# Side-chain substitutions in a minibinder against CoA pyrophosphatase

An isoleucine on a loop of CoA pyrophosphatase from Bradymonadales lies at the meeting point of three helices of a 77-residue minibinder. Nearby, the target presents tryptophans, charged side chains and a pocket formed by its strands. All structures and binding effects described here are predicted by computation, and none is measured.

Target sequence: MSWALSPERVRQKLQALSWEPQVNFERVPGLEGRQLRQAAVLAPLTQVGGELHLVFTERPSTMREHSGEVAFPGGRRDPEDRRLRDTALREAHEEIGLMPEDVRLYGSLVRMPTISGYEVTTFVGEFAHPYELNPNPGEIEEMFLVPLAHLADPACQRVEQRSWDGVAYDLHFYDVAGHTIWGATGYMVSVLLDFLAGRPLDQGRWTRE

Starting binder sequence: MLKRFFRDMRRLAEENGMNIKDNDDYEKLQAMAFRYAAETMPDEEFREYRAFIYEILQAQGMQFVSEALKREMAKRR

Predicted complex (target, then binder):
Amino acid sequence: MSWALSPERVRQKLQALSWEPQVNFERVPGLEGRQLRQAAVLAPLTQVGGELHLVFTERPSTMREHSGEVAFPGGRRDPEDRRLRDTALREAHEEIGLMPEDVRLYGSLVRMPTISGYEVTTFVGEFAHPYELNPNPGEIEEMFLVPLAHLADPACQRVEQRSWDGVAYDLHFYDVAGHTIWGATGYMVSVLLDFLAGRPLDQGRWTRE
Amino acid sequence: MLKRFFRDMRRLAEENGMNIKDNDDYEKLQAMAFRYAAETMPDEEFREYRAFIYEILQAQGMQFVSEALKREMAKRR
């Protein structure tokens, strides 16, 4: 599909987001009865050359055979964070120098539990270009921007099916800008693209099979 | 393998007087369960186990995994 949404049309669709996530996952098996700690990420948009771009980070690698995780800025909720969206803004400021007051938040996209014991919420926001972002070298190996139109191009997309202890689900991969975006971030991108395209959204449950 | 991971965590919690519902203990137990698997599984089986656990953790966000578990996963063997 060729990307036909103007920045104005994308913004119009994003205005339909709320603080309740569009996709809210069921509990992960093994986490029953457990109170999860909260975490948040910011999916930051900025308009460059007539196109909206998402900002991604690559974290330093923790395992020799694997490149660092490509992720949105984010982290764990602090006691000082009044709201979970404030966690996303604080972490984006710390990690890439994006001031909270410079971000227009649209709302919440995905909330999902992790076997690490967190409930992670994805917020979508926008900031004005040009902007001097300042990636923190202690936390960020690389920062890069990708047009939404590029992510929407099937040529960069792969979906691989997985089964974990008999529960089936899809992994979404995006090969762009010399990086592979997958895992949690790839999933969040897939939900954003489906939302903007008006396609049916995942119900936030582990698929049976 | 995921069931094994959680089963090992529960067993280790019981053996060490830890509370799997406590957040700090939960993170410690994940690292302990992974190390237990590394120490007790045959190499081929552990290689598959490690790859499986890594894929789940990456699918849900490695930045939210404890440093203790990350250190255990980074070890050879």

That isoleucine is target Ile115. In the starting model, binder Phe6, Ile56 and Leu57 rest against it, while binder Tyr26, Gln30 and Gln60 hydrogen-bond to its backbone. Binder Phe64 occupies the pocket, among target Ala39, Val41, Gly75, Tyr118 and Val120.

Each trial modifies the current lead, initially the starting design, and is compared with it. Substituted residues always belong to the binder, and the partners they contact belong to the target.

## Glutamate 55 to tyrosine and methionine 62 to arginine

Glu55, in the third helix, forms a salt bridge with Arg162 and lies against Leu171. Met62, in the following loop, contacts Glu69 through both side chain and backbone. Replacing them with tyrosine and arginine gives a large predicted loss, and the pair is discarded.

Tyr55 hydrogen-bonds to Arg162 and meets Trp164, Leu171 and Trp182, while Arg62 keeps only the backbone bond to Glu69. The added aromatic contact may not repay the lost charge pairing and methionine packing, although either substitution could be responsible.

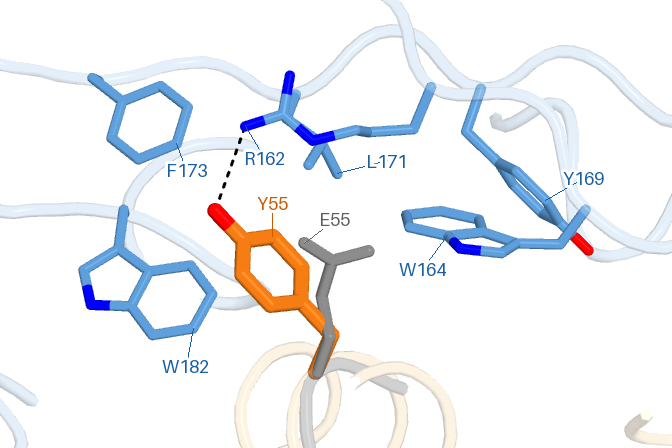
Glutamate 55 to tyrosine near target Arg162, Trp164, Leu171 and Trp182, with the old side chain gray, the new one orange and target residues blue. Here and below, any dashes link polar atoms that lie close in one sampled model; some don't hold up in repeat predictions, and the text doesn't count them.

## Methionine 1 to glutamine

The N-terminal Met1 makes a backbone hydrogen bond to Asp165. With glutamine in its place, the design ranks about the same, and methionine stays. Gln1 only grazes Asp165, suggesting that this terminal contact contributes little.

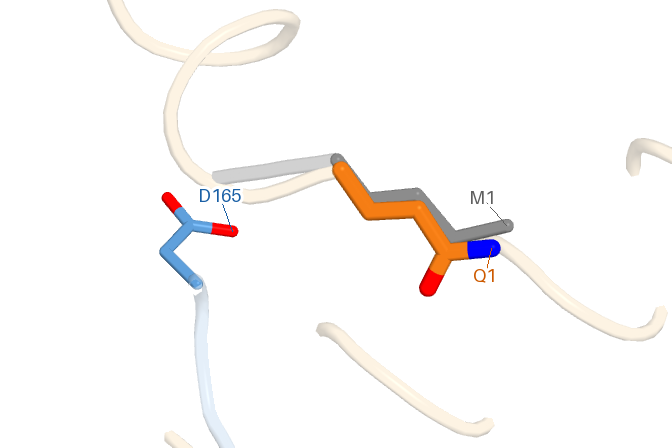
Methionine 1 to glutamine beside target Asp165.

## Phenylalanine 6 to methionine and glutamine 60 to phenylalanine

Phe6, in the first helix, covers Gly30 and Ile115. Gln60, in the third, lies against Met112 and Thr114 and bonds to the Ile115 backbone. The combination is computed to be neutral and is not kept.

Met6 retains only Ile115. Phe60 gives up the hydrogen bond but spreads across Val28, Met112, Pro113, Thr114 and Trp206. Broader nonpolar contact may offset the losses, or both substitutions may simply matter little.

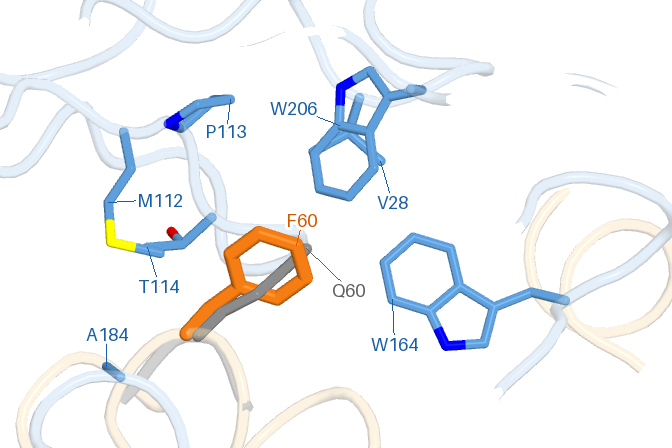
Glutamine 60 to phenylalanine among target Val28, Met112, Pro113, Thr114 and Trp206.

## Tyrosine 54 to asparagine

Tyr54, in the third helix, leans on Met63 and His66. Shortening it to asparagine brings no clear predicted change, so the current lead stands. Asn54 scarcely reaches either partner, which implies that the ring's packing is dispensable here.

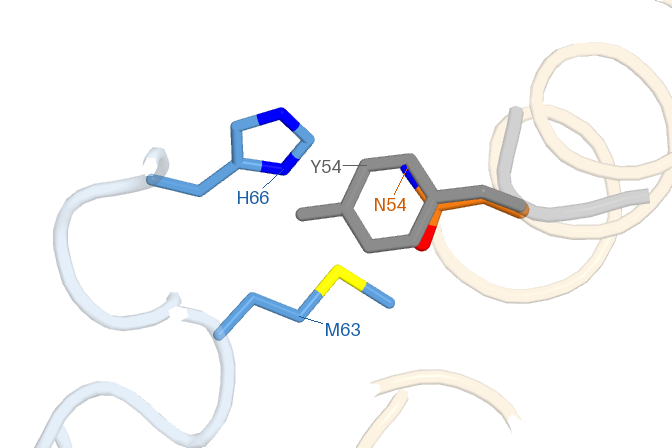
Tyrosine 54 to asparagine next to target Met63 and His66.

## Phenylalanine 6 to glutamine and arginine 50 to leucine

Phe6 shields Gly30 and Ile115, and Arg50, in the third helix, pairs with Glu65. The design carrying glutamine and leucine at these positions ranks lower and is set aside.

Gln6 trades its packing for a hydrogen bond to the Pro29 backbone, and Leu50 finds no stable partner. Since methionine at position 6 appears in a neutral trial, the polarity of glutamine is a plausible cause, but the lost salt bridge may also contribute.

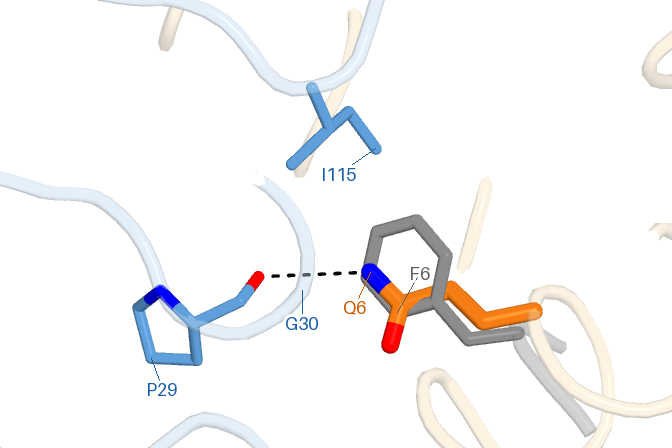
Phenylalanine 6 to glutamine near target Pro29, Gly30 and Ile115.

## Tyrosine 26 to histidine

From the second helix, Tyr26 contacts Leu31, Arg34 and Ser116 and hydrogen-bonds to the Ile115 backbone. Histidine here is computed to be unfavorable, and tyrosine is retained.

His26 touches and hydrogen-bonds to Arg34 alone, and the backbone bond from binder Ile20 to Arg34 disappears. The smaller ring is probably too short to bridge the two target loops that tyrosine spans.

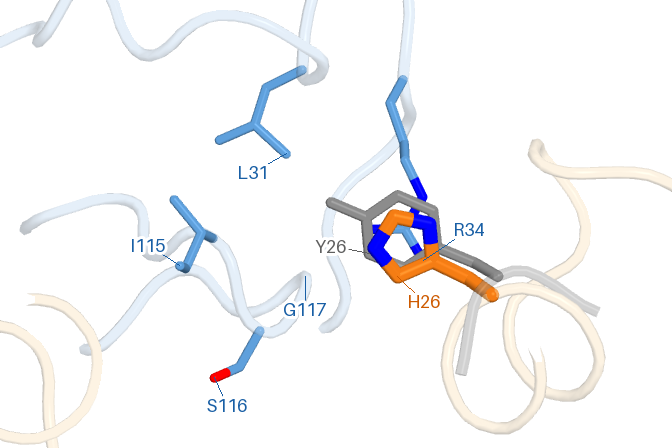
Tyrosine 26 to histidine among target Leu31, Arg34, Ile115 and Ser116.

## Tyrosine 54 to arginine

Arginine now replaces the Tyr54 ring that rests on Met63 and His66. The ranking is essentially unchanged, and the substitution is not adopted.

Arg54 keeps contact with Met63, and, as with asparagine, the position appears tolerant. The model also loses the salt bridge from binder Arg50 to Glu65 and the backbone bond from binder Gln58 to Ala184. Both vanish in earlier unfavorable trials too, so their loss alone is a weak explanation for those results.

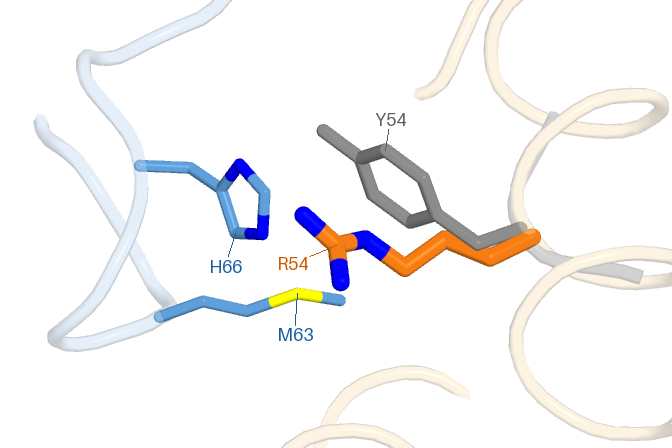
Tyrosine 54 to arginine beside target Met63 and His66.

## Glutamine 30 to tyrosine, alanine 59 to isoleucine and glutamine 63 to tryptophan

Gln30, in the second helix, bonds to the Ile115 backbone. Ala59, in the third, touches Trp164 and shares a backbone bond with Ala184, while the loop residue Gln63 hydrogen-bonds to Arg59 and Glu69. With all three enlarged, the design ranks far lower and is dropped.

Tyr30 lies on Ile115 and Ser116, Ile59 reaches Tyr169 and Leu171, and Trp63 contacts Val41, Arg59, Glu69 and Ala71. The bonds from position 30 to Ile115 and from position 63 to Arg59 are gone. Lost polar pairing or crowding could explain the result, and no single substitution can be blamed.

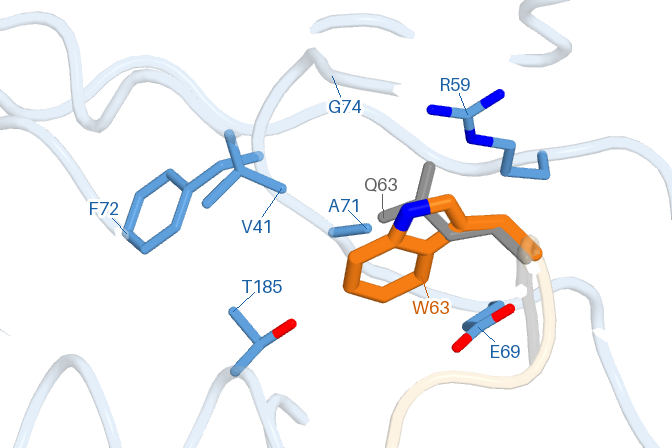
Glutamine 63 to tryptophan among target Val41, Arg59, Glu69 and Ala71.

## Glutamate 27 to alanine

Glu27, in the second helix, forms a salt bridge with Arg37. Truncation to alanine yields neither a predicted gain nor a loss, and glutamate remains. Ala27 has no lasting target contact, so the bridge seems to add little, perhaps because water competes for both charges.

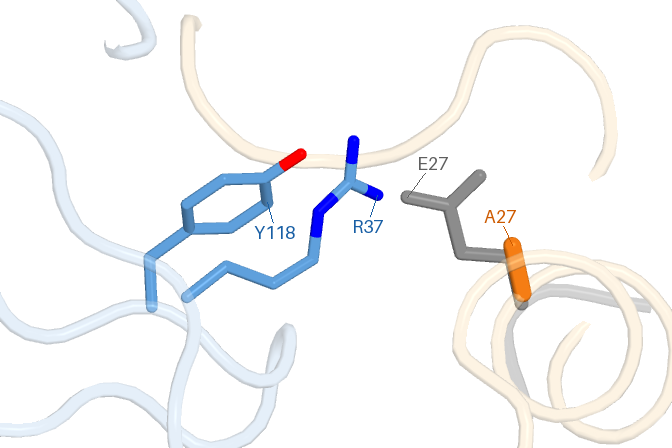
Glutamate 27 to alanine near target Arg37 and Tyr118.

## Lysine 21 to glutamate and methionine 62 to isoleucine

Both positions lie in loops, where Lys21 brushes Arg34 and Met62 packs against Glu69 and bonds to it through the backbone. The variant ranks level with the current lead and is not carried forward.

Glu21 gains a salt bridge with Arg34, and Ile62 contacts Thr62 and Glu69. However, the backbone bond at position 62 is lost, as are the bonds from binder Gln63 to Arg59 and Glu69. These changes may cancel.

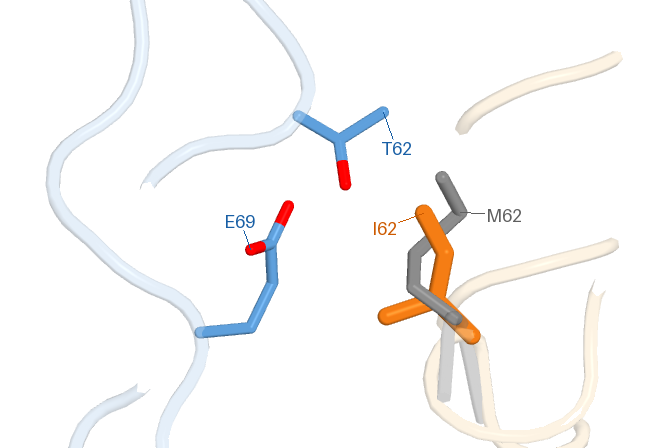
Methionine 62 to isoleucine beside target Thr62 and Glu69.

## Alanine 51 to glutamate and alanine 59 to serine

In the third helix, Ala51 has no consistent partner, whereas Ala59 touches Trp164 and bonds to the Ala184 backbone. This pair produces a predicted gain and becomes the current lead.

Glu51 reaches His66 with a new hydrogen bond. Ser59 preserves the Ala184 bond but no longer packs against Trp164. The added polar contact may help, as may a small hydroxyl-bearing residue at position 59, but their effects are not separated.

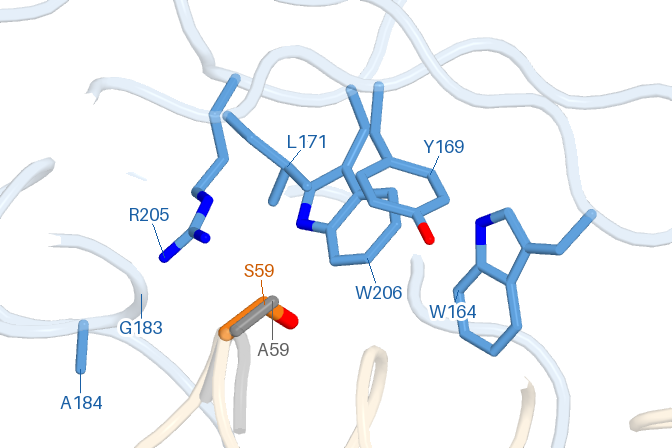
Alanine 59 to serine near target Trp164, Ala184, Arg205 and Trp206.

## Glutamine 58 to methionine

In the current lead, Gln58 of the third helix lies against Glu69 and Trp182 and shares a backbone bond with Ala184. Methionine is computed to be favorable and is carried forward.

Met58 has the same partners, so the contacts alone do not explain the gain. A nonpolar side chain of similar length may suit the tryptophan ring better and cost less to remove from water than an amide.

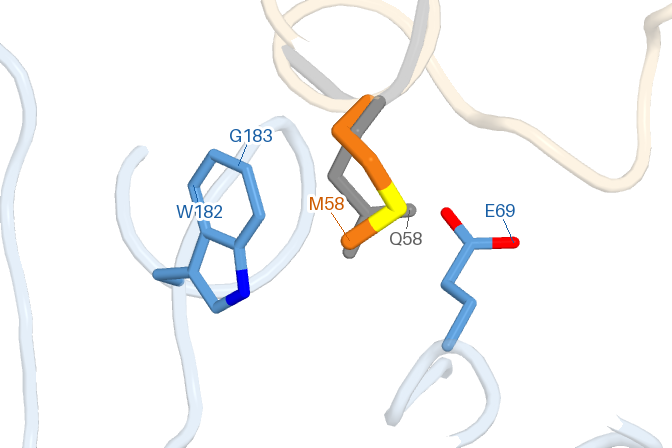
Glutamine 58 to methionine by target Glu69, Trp182 and Gly183.

## Leucine 2 to methionine, phenylalanine 6 to tryptophan and methionine 73 to leucine

In the first helix, Leu2 touches Pro29 and makes a backbone bond to Asp165, and Phe6 covers Pro29, Gly30 and Ile115. Met73, in the fourth helix, rests on Met63. The triple variant ranks higher and takes over as the current lead.

Met2 packs against Ile115, Trp164 and Asp165, Trp6 keeps the same partners with a larger ring, and Leu73 adds Thr62 to its Met63 contact. Fuller nonpolar coverage around Ile115 is a plausible reason, though the credit belongs to the set.

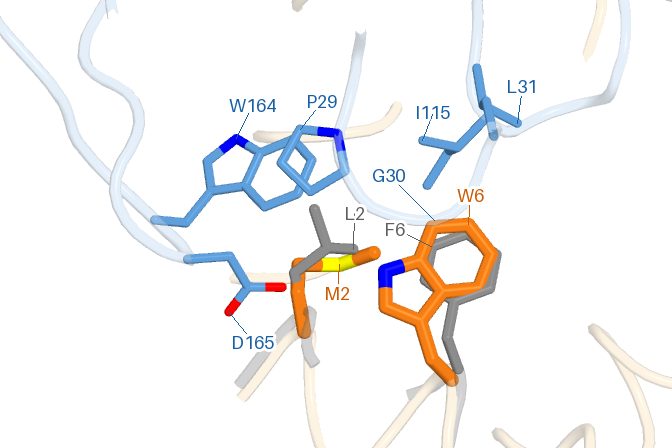
Phenylalanine 6 to tryptophan and leucine 2 to methionine near target Pro29, Gly30, Ile115, Trp164 and Asp165.

## Methionine 2 to glutamine and glycine 61 to asparagine

Met2 contacts Ile115, Trp164 and Asp165, while Gly61, just past the third helix, only skims Glu69 and Ala184. A large predicted loss follows these substitutions, and neither is kept.

Gln2 stays on Trp164 and bonds to the backbone of Ser163 and Asp165, but leaves Ile115. Asn61 presses against Ala184, and the bond from binder Ser59 to that residue is lost. Reduced nonpolar cover, a side chain intruding where glycine leaves room, or both could be responsible.

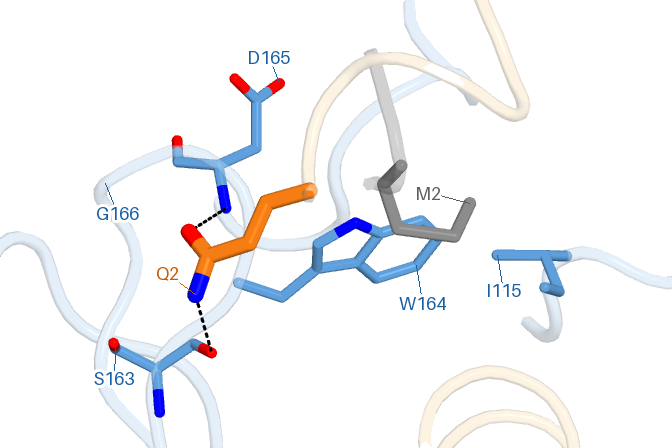
Methionine 2 to glutamine near target Ile115, Ser163, Trp164 and Asp165.

## Methionine 2 to tyrosine, tryptophan 6 to leucine and serine 59 to valine

Met2 and Trp6 both meet Ile115, with Met2 also on Trp164 and Asp165, and Trp6 on Pro29 and Gly30. Ser59 makes backbone bonds to Ala184 and Arg205. The three substitutions together are computed to be unfavorable, leaving the current lead in place.

Tyr2 contacts Pro29, Ile115 and Trp164 and bonds to the Pro29 backbone, while Leu6 no longer reaches Ile115. Val59 keeps both bonds and adds packing with Tyr169, Arg205 and Trp206. The shorter residue at position 6 or the branched one at 59 may fit poorly, but no substitution is isolated.

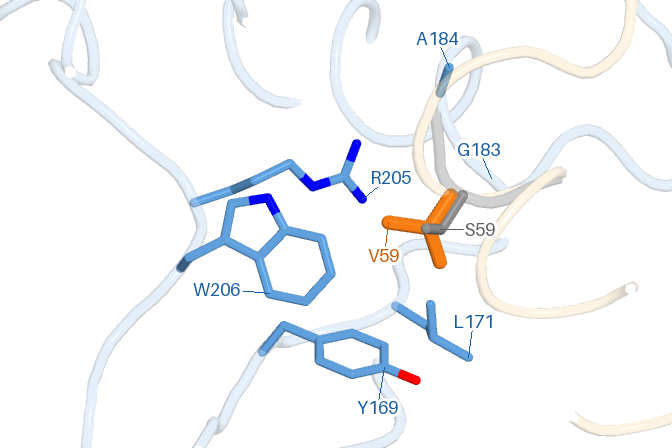
Serine 59 to valine among target Tyr169, Ala184, Arg205 and Trp206.

## The final design

The best design overall carries leucine 2 to methionine, phenylalanine 6 to tryptophan, alanine 51 to glutamate, glutamine 58 to methionine, alanine 59 to serine and methionine 73 to leucine. It ranks far higher than the start, and its interface is predicted with confidence.

Final binder sequence: MMKRFWRDMRRLAEENGMNIKDNDDYEKLQAMAFRYAAETMPDEEFREYREFIYEILMSQGMQFVSEALKRELAKRR

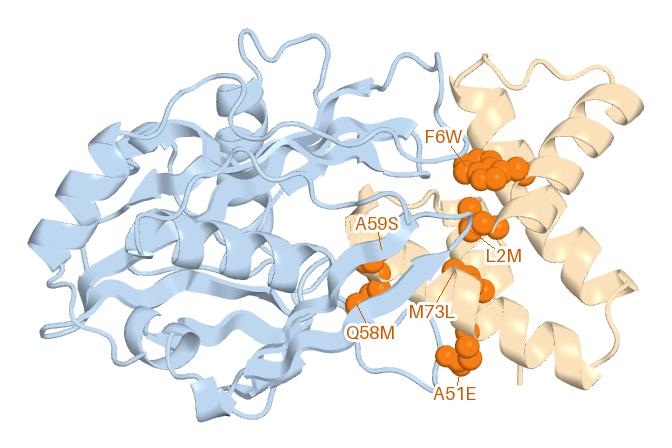
The final complex, with the target pale blue, the binder pale orange and side chains that differ from the start shown as orange spheres.

## What the target asks of a binder

The predictions favor nonpolar cover around target Ile115 and Trp164, supplied by binder Met2, Trp6, Phe52, Ile56 and Leu57, with binder Tyr26, Gln30 and Gln60 bonding to the Ile115 backbone. The clearest single-position preferences are tyrosine over histidine at binder position 26 and methionine over glutamine at 58, against target Trp182. Binder Phe64 fills the strand pocket, although it is never varied.

Evidence from combined substitutions is less direct. It favors a small residue at binder position 59, glycine at 61, glutamate at 51 and 55 facing target His66 and Arg162, and nonpolar residues at 62 and 73. Binder positions 1, 27 and 54 appear tolerant.

The predictions argue against combinations that put glutamine at binder position 2 or 6, a branched residue at 59, arginine at 62, or bulky rings at 30, 55 and 63. On this surface, additional contacts do not by themselves bring a predicted gain.